A helical surface that mixes acidic, basic and hydrophobic side chains poses an awkward chemical problem. A binder must cover the nonpolar patches without stranding nearby charges away from water or a partner. Our example is a DUF6262 family protein from Streptomyces, possibly just one domain of it, faced by a helical minibinder of 93 residues.

Target sequence: MSTRAGRRGPGGSGSDPARNRHEYTRAKAIQALHEIDAAGMAVTFDAVARAADVSRSWLYTQPDLRAEIERLQAEQQRASADPVPALQQAL

Starting binder: PSSREEVREGLRALLRLLERLRRDGAIVENLYAFLASATRSSLGEELSFAELFRRFARLVRYAELAVPPEHKEKYRGEFEALKRVVEEVARRN

Folding the sequences together gives this model.
């Protein structure tokens, strides 16, 4: 019973545990995607899933994450097959 | 202003948007910390223009991704303004 109530402090609106867990899972995936991309590693669903400790299936259920992973994969494939200036690739 | 300075102003605007997302509860705290740190690092490091611009364009997308789907419409205008800067700078360079 001695758990510090302060962890639930004034910012506790939206405190549904299942929703909070879902939001943290999304955050892990976004951070993993950023880190893979920044390191120059191949951006793939398998790599993001492993780095974020989530399933590929779960990633497919997230439309915005899925679209961004697919976009970066296509960009990397174009860069390796036809190395154009990086600014054009980033669009 | 030069294209480099426009990108730097865009990064500062992105940092302000990230801080607003945090205040509004529209971004998970550790993801805010990560993206804000990456944005500040891009401003503080000596980078080629190409790398500075690449980081800016990527960070705009990751910040938009970080907004929960049910809240994305609320910030759409701010993200579209940043994306317009990305597009205009790319067209000129």
């Amino acid at each position: 019973m001695s758990t510090r109530a302060g962890r639930r402090g004034p910012g506790g609106s939206g405190s549904d545990p299942a929703r909070n867990r879902h939001e943290y899972t999304r955050a892990k995936a976004i951070q993993a995607l950023h880190e893979i991309d920044a390191a120059g590693m191949a951006v793939t669903f398998d790599a993001v899933a492993r780095a974020a400790d989530v399933s590929r299936s779960w990633l497919y259920t997230q439309p915005d994450l899925r679209a961004e992973i697919e976009r970066l994969q296509a960009e990397q494939q174009r860069a390796s097959a036809d190395p154009v200036p990086a600014l054009q690739q980033a669009l | 202003p030069s294209s480099r300075e426009e990108v730097r102003e865009g990064l500062r605007a992105l940092l302000r948007l990230l801080e607003r997302l945090r205040r509004d509860g529209a971004i998970v705290e550790n993801l805010y910390a990560f993206l804000a740190s990456a944005t500040r690092s891009s401003l503080g490091e000596e980078l080629s223009f190409a790398e500075l611009f690449r980081r800016f364009a990527r960070l705009v997308r990751y910040a938009e991704l970080a907004v929960p789907p049910e809240h994305k419409e609320k910030y759409r205008g701010e993200f579209e303004a940043l994306k317009r800067v990305v597009e205009e700078v790319a067209r000129r360079n």

All structures and binding outcomes here are computed predictions, with no affinity measurements behind them. Each trial makes replacements in the binder and compares the result with the parent sequence, the best design up to that point.

## Trial 1: positions 66 and 69

We begin with A to V at position 66 and P to A at position 69. The alanine grazes target I30, and the proline rests against target R26. With both replacements applied, predicted binding is greatly reduced. The valine packs against I30, but the new alanine has no steady partner, and binder K72 stops packing on target D64. A β-branched valine may sit poorly in this helix, though the two effects cannot be separated.

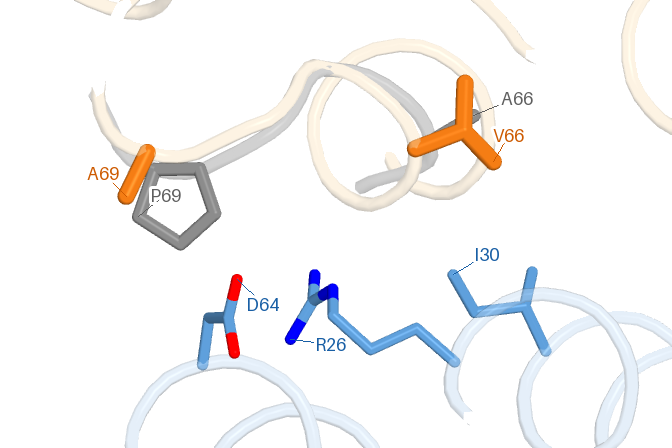
A to V at 66 and P to A at 69 near target R26, I30 and D64, with old side chains gray, new ones orange and target residues blue. Each close-up shows one of several predicted models, with close polar atoms joined by dashes; the discussion ignores those that don't recur across predictions.

## Trial 2: position 65

The replacement is L to Q at position 65. This leucine nestles among target I30, D64, L65 and E68, while its backbone hydrogen-bonds to target R26. With glutamine in place, the model has the binder falling far short of the parent sequence. No reliable bound arrangement emerges. A polar amide is probably a poor substitute for hydrocarbon against isoleucine and leucine.

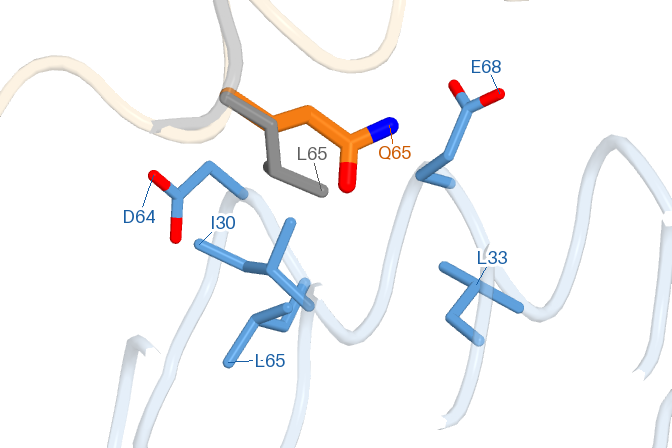
L to Q at 65, overlaid on the parent pose, with target I30, L33, D64, L65 and E68.

## Trial 3: position 24

Next comes D to E at position 24, where the aspartate has no lasting target contact. Judged against the parent sequence, the variant's predicted hold is neither firmer nor looser. The glutamate also finds no partner, as expected for a conservative change away from the interface. Binder R54 loses its salt bridge to target D37 at no evident cost. The aspartate stays.

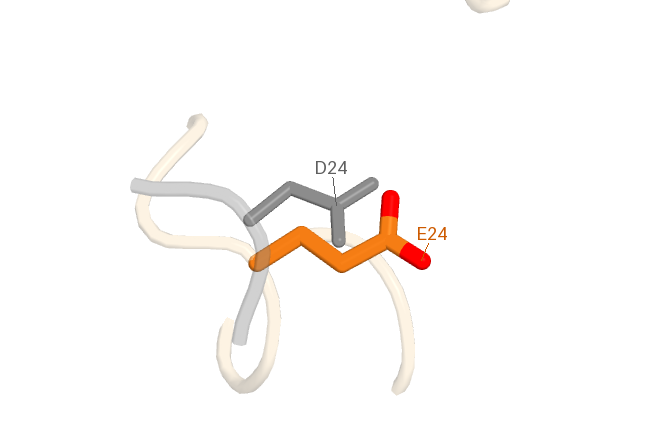
D to E at 24, with no target residue close enough to draw.

## Trial 4: position 71

Here we make H to F at position 71, whose histidine only brushes target R19. The modelled binder probably holds the target about as tightly as before. Phenylalanine makes no steady contact, so this peripheral position seems to contribute little with either ring. The parent sequence is kept.

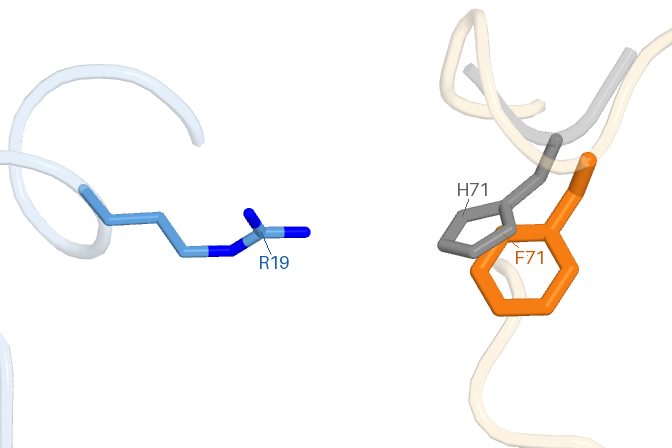
H to F at 71 beside target R19.

## Trial 5: positions 58, 65 and 70

This trial combines R to I at position 58, L to E at position 65 and E to S at position 70. The arginine forms salt bridges with target D37 and E75, the leucine packs around target I30, and the glutamate pairs with target R19. The computed reading is a large loss in affinity, and the binder cannot be placed with confidence. Removing salt bridges could contribute, as could putting a carboxylate near target D64 and E68.

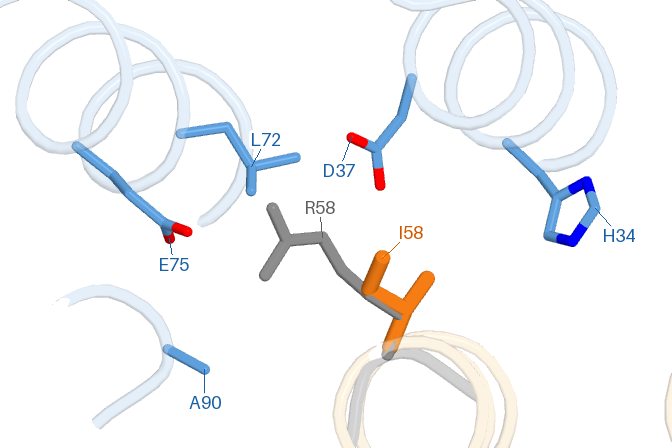
R to I at 58, overlaid on the parent pose, with target H34, D37, L72 and E75.

## Trial 6: positions 31, 50 and 53

Consider L to K at position 31, A to M at position 50 and F to Y at position 53. The leucine lies on target A27 and I30, while the phenylalanine packs on target L87 and the alanine skims it. Predicted binding goes sharply down. The lysine gains a salt bridge to target E23 but leaves I30, and binder V28 loses contact with E23 and A27. Methionine and tyrosine both pack on L87. The added contacts may not repay the disturbed packing, but no single replacement can be blamed.

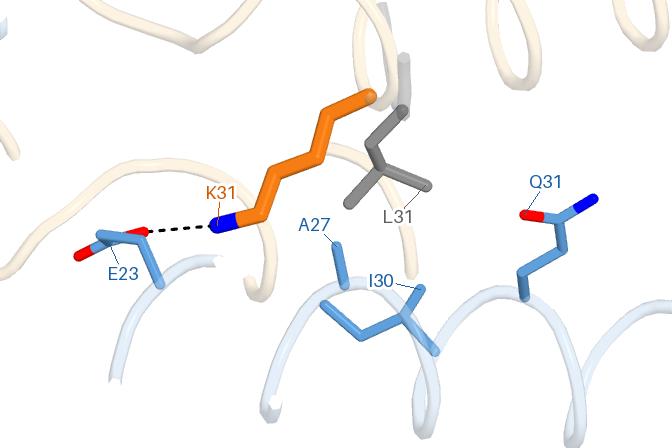
L to K at 31 with target E23, A27, I30 and Q31.

## Trial 7: positions 69 and 78

Now P to A at position 69 is paired with E to A at position 78. The proline touches target R26, and the glutamate has no steady partner. With these applied, predicted binding is enhanced, and this variant becomes the parent sequence. Neither alanine keeps a target contact. Binder R58 settles against target H34 and A38, while some salt bridges disappear, so the contacts do not explain the gain. The result casts suspicion on the valine in trial 1, without proving the case.

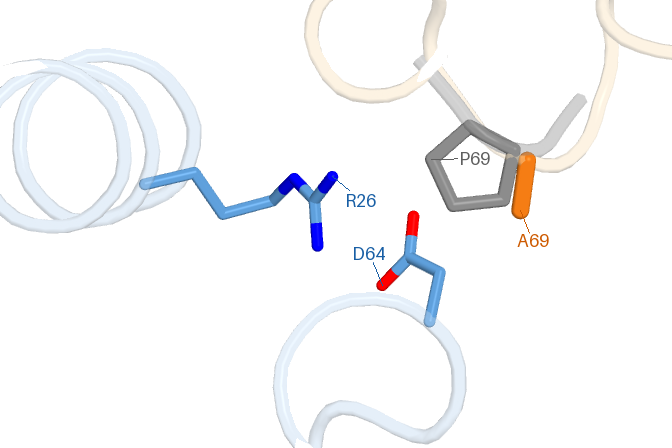
P to A at 69 near target R26 and D64.

## Trial 8: position 53

The replacement is F to W at position 53, where the ring lies against target L87. With tryptophan in place, the binder is predicted to match the parent sequence. The larger ring still meets L87, although the pose shifts and binder R54 and R58 regain salt bridges. Extra aromatic area apparently buys little here, and phenylalanine stays.

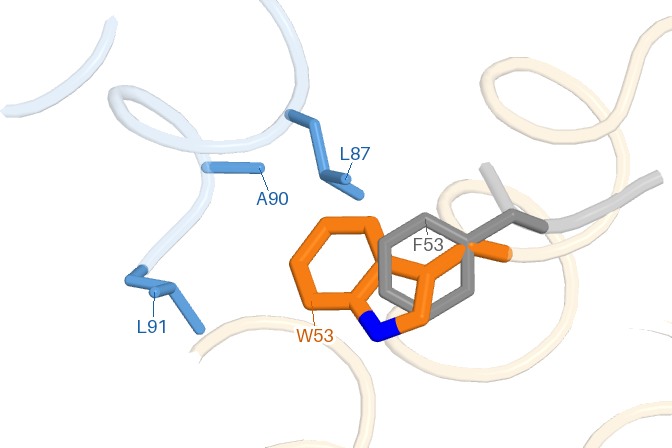
F to W at 53 with target L87, A90 and L91.

## Trial 9: positions 65, 66 and 87

We make L to H at position 65, A to N at position 66 and E to L at position 87. The leucine packs on target I30 and L65, whereas the alanine and glutamate only graze target I30 and L91, respectively. Against the parent sequence, the predicted hold is much looser. No dependable pose is found. Given trial 2, losing the leucine is a plausible cause, though the other replacements may add to it.

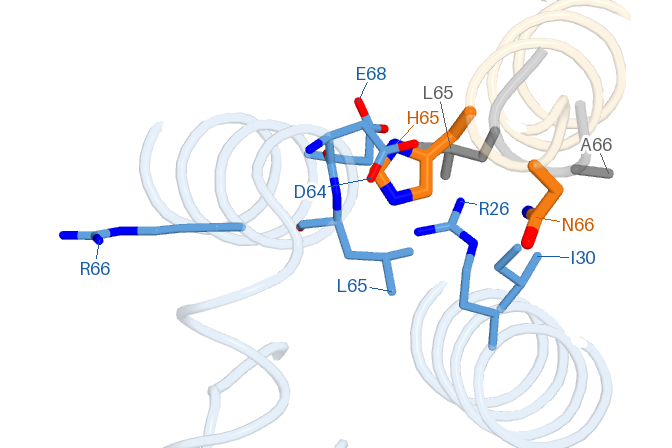
L to H at 65 and A to N at 66, overlaid on the parent pose, with target R26, I30, D64, L65 and E68.

## Trial 10: positions 58, 59 and 65

This set is R to S at position 58, L to F at position 59 and L to N at position 65. Binder R58 pairs with target D37, binder L59 brushes target H34, and binder L65 covers target I30. Together, the replacements probably leave the modelled binder far less tightly bound. Its placement is uncertain. A short amide at 65 plausibly repeats the problem of glutamine, and serine cannot replace the arginine's charge.

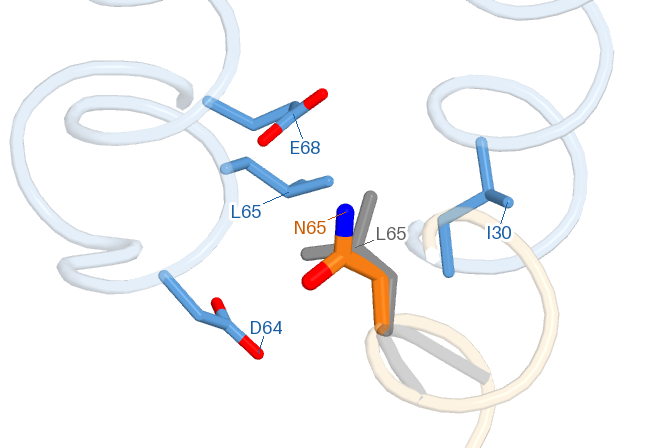
L to N at 65, overlaid on the parent pose, with target I30, D64, L65 and E68.

## Trial 11: position 72

Take K to H at position 72. The lysine forms a salt bridge with target D64, while lying near the like charge of target R26. The computed verdict is a probable loss in affinity. Histidine makes no steady contact. Shorter and mostly neutral, it presumably cannot complement D64, and renewed salt bridges from binder R54 and R58 do not compensate.

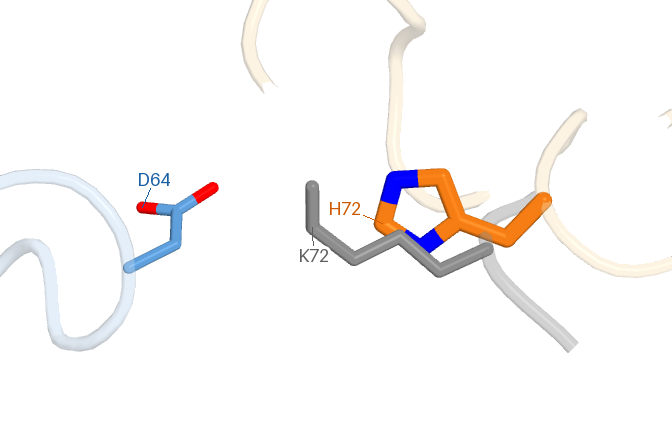
K to H at 72 beside target D64.

## Trial 12: position 61

The replacement is R to K at position 61. The arginine pairs with target E68 but also presses against positively charged target R71. Predicted binding goes up, and the lysine is carried forward. It forms salt bridges with both target D37 and E68 and stops packing on R71, though that charge remains close. The slimmer cation may fit better among these mixed charges.

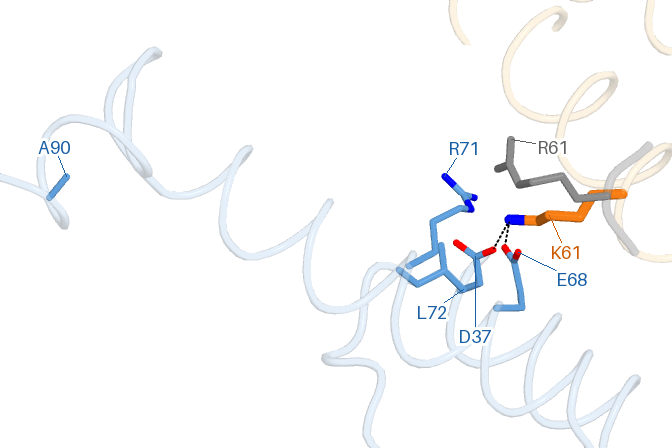
R to K at 61 with target D37, E68 and R71.

## Trial 13: positions 58 and 70

Next are R to E at position 58 and E to G at position 70. The arginine lies along target H34, D37 and A38, and the glutamate pairs with target R19. With both applied, binding is predicted to be greatly reduced. The model settles on no trustworthy arrangement. Reversing the charge beside D37 probably creates repulsion, and glycine may also loosen its helix.

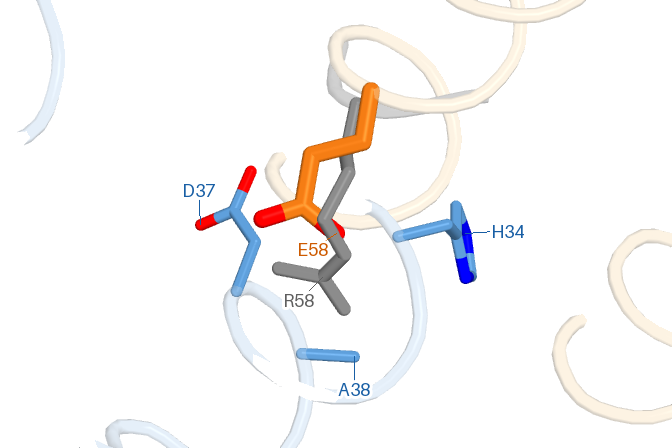
R to E at 58, overlaid on the parent pose, with target H34, D37 and A38.

## Trial 14: position 72

We revisit K to H at position 72, now in a parent sequence whose lysine barely reaches target D64. The modelled variant appears to underperform that parent. Histidine again has no steady partner, the pose shifts, and binder Y62 stops packing on target D37. A positive charge near D64 may help even without a persistent salt bridge.

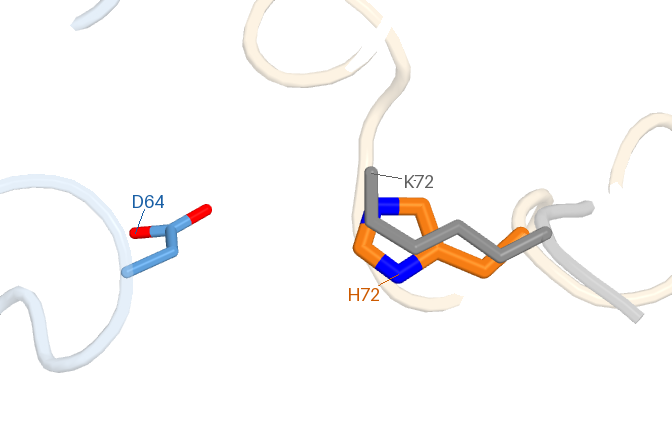
K to H at 72 near target D64.

## Trial 15: position 62

Here the replacement is Y to H at position 62. Tyrosine packs on target L33, H34 and D37 and hydrogen-bonds to D37. The variant's predicted hold is firmer, making it the new parent sequence. Histidine packs against and hydrogen-bonds to both target H34 and E68. Binder R54 now pairs with D37, while binder K61 gives up its salt bridge to E68. The compact imidazole, able to donate and accept hydrogen bonds, seems well suited to linking these two target helices.

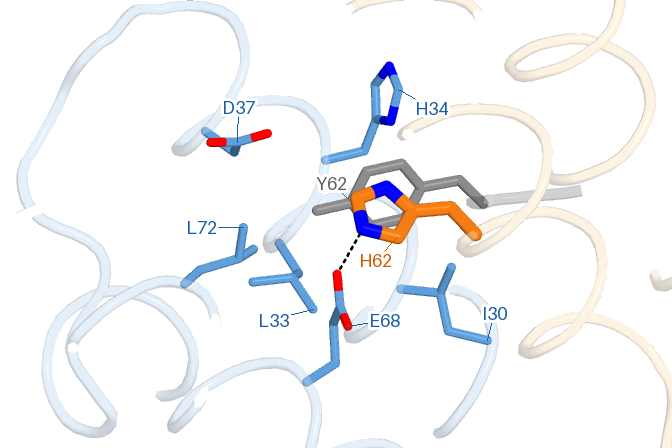
Y to H at 62 with target L33, H34, D37 and E68.

## Trial 16: position 72

Now we try K to E at position 72, where the lysine lightly touches target D64. Glutamate is predicted to leave the binder holding on far less tightly. No credible pose results. Repulsion from D64 would fit the series at this position: lysine fares best, neutral histidine worse and an acid worst.

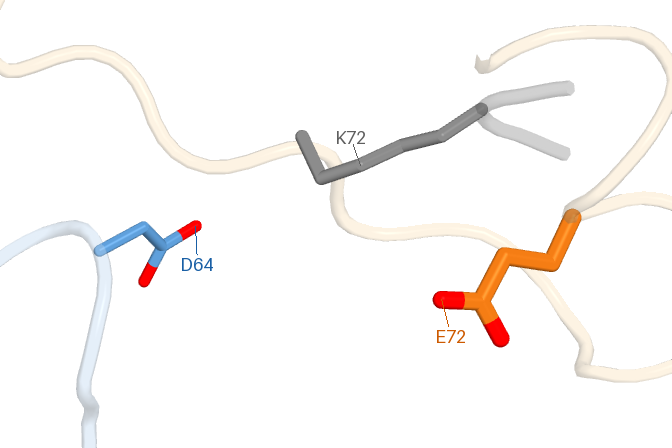
K to E at 72, overlaid on the parent pose, beside target D64.

## Trial 17: positions 61, 66 and 70

This trial joins K to R at position 61, A to L at position 66 and E to D at position 70. The lysine rests on target E68, the alanine skims target I30, and the glutamate pairs with target R19. The computed reading is a loss in affinity. Arginine bridges to target E68 and E75 but again presses on R71, and aspartate keeps the R19 pairing. Leucine reaches target A27 and I30, while binder V28 and L31 lose packing there. Crowding may be responsible, as may the return of arginine.

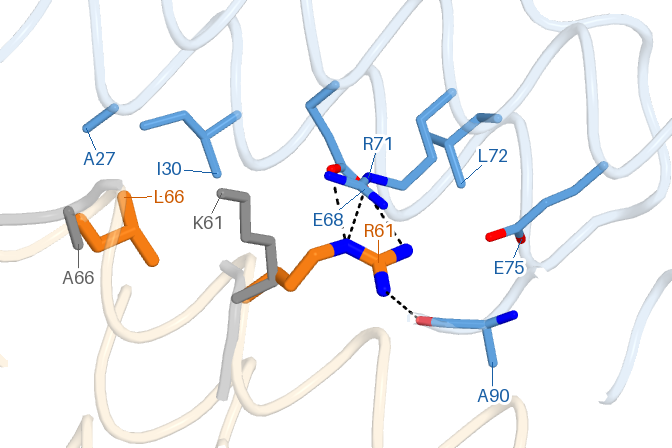
K to R at 61 and A to L at 66 with target A27, I30, E68, R71 and E75.

## Trial 18: positions 28, 31 and 70

Consider V to A at position 28, L to G at position 31 and E to N at position 70. The valine touches target E23 and A27, and the leucine touches A27, I30 and Q31. The glutamate pairs with target R19 but sits near acidic E23. Predicted binding goes up, and all three replacements are kept. Alanine retains E23, while glycine and asparagine barely reach the target. Binder N30 now hydrogen-bonds to the backbone of target Y24, and binder F34 gains I30. Smaller side chains may allow closer seating, and asparagine may ease repulsion, but the credit cannot be divided.

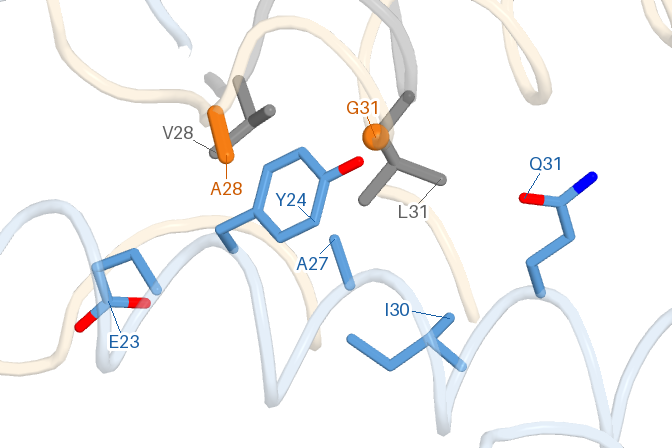
V to A at 28 and L to G at 31 with target E23, Y24, A27, I30 and Q31.

## Trial 19: position 57

The replacement is A to F at position 57, whose methyl group just brushes target A90. With phenylalanine applied, predicted binding is greatly reduced. The binder has no well-defined placement, which suggests that there is too little room for a ring. Alanine stays.

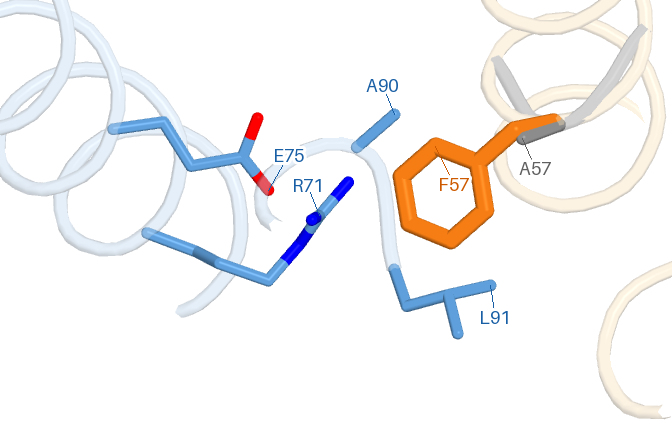
A to F at 57, overlaid on the parent pose, with target R71, E75, A90 and L91.

## What the target asks for

The best design is that of trial 18, which also carries the replacements from trials 7, 12 and 15. It is predicted to bind far better than the starting sequence, with a confidently modelled interface.

Final binder: PSSREEVREGLRALLRLLERLRRDGAIAENGYAFLASATRSSLGEELSFAELFRRFARLVKHAELAVPANHKEKYRGAFEALKRVVEEVARRN

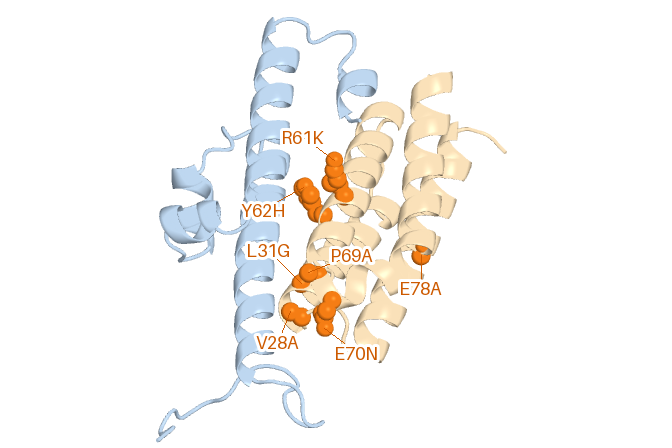
The final complex, with the target pale blue, the binder pale orange and side chains that differ from the start as orange spheres.

The predictions favor an interface built on the binder's third helix. Keep leucine at 65 against target I30 and L65, and histidine at 62 between target H34 and E68. Supply positive charge toward the target's acids: arginine at 58 for D37 and E75, supported by binder R54, and lysines at 61 and 72 near E68 and D64. Aromatic rings at 34 and 53 cover target I30 and L87, respectively. Small residues at 28 and 31 with asparagine at 70 are favored as a set.

The same predictions argue against glutamine at 65, an acid at 72 and a bulky ring at 57. Less firmly, because the evidence comes from combined replacements, they discourage other polar residues at 65, losing the arginine at 58 and enlarging the alanine at 66.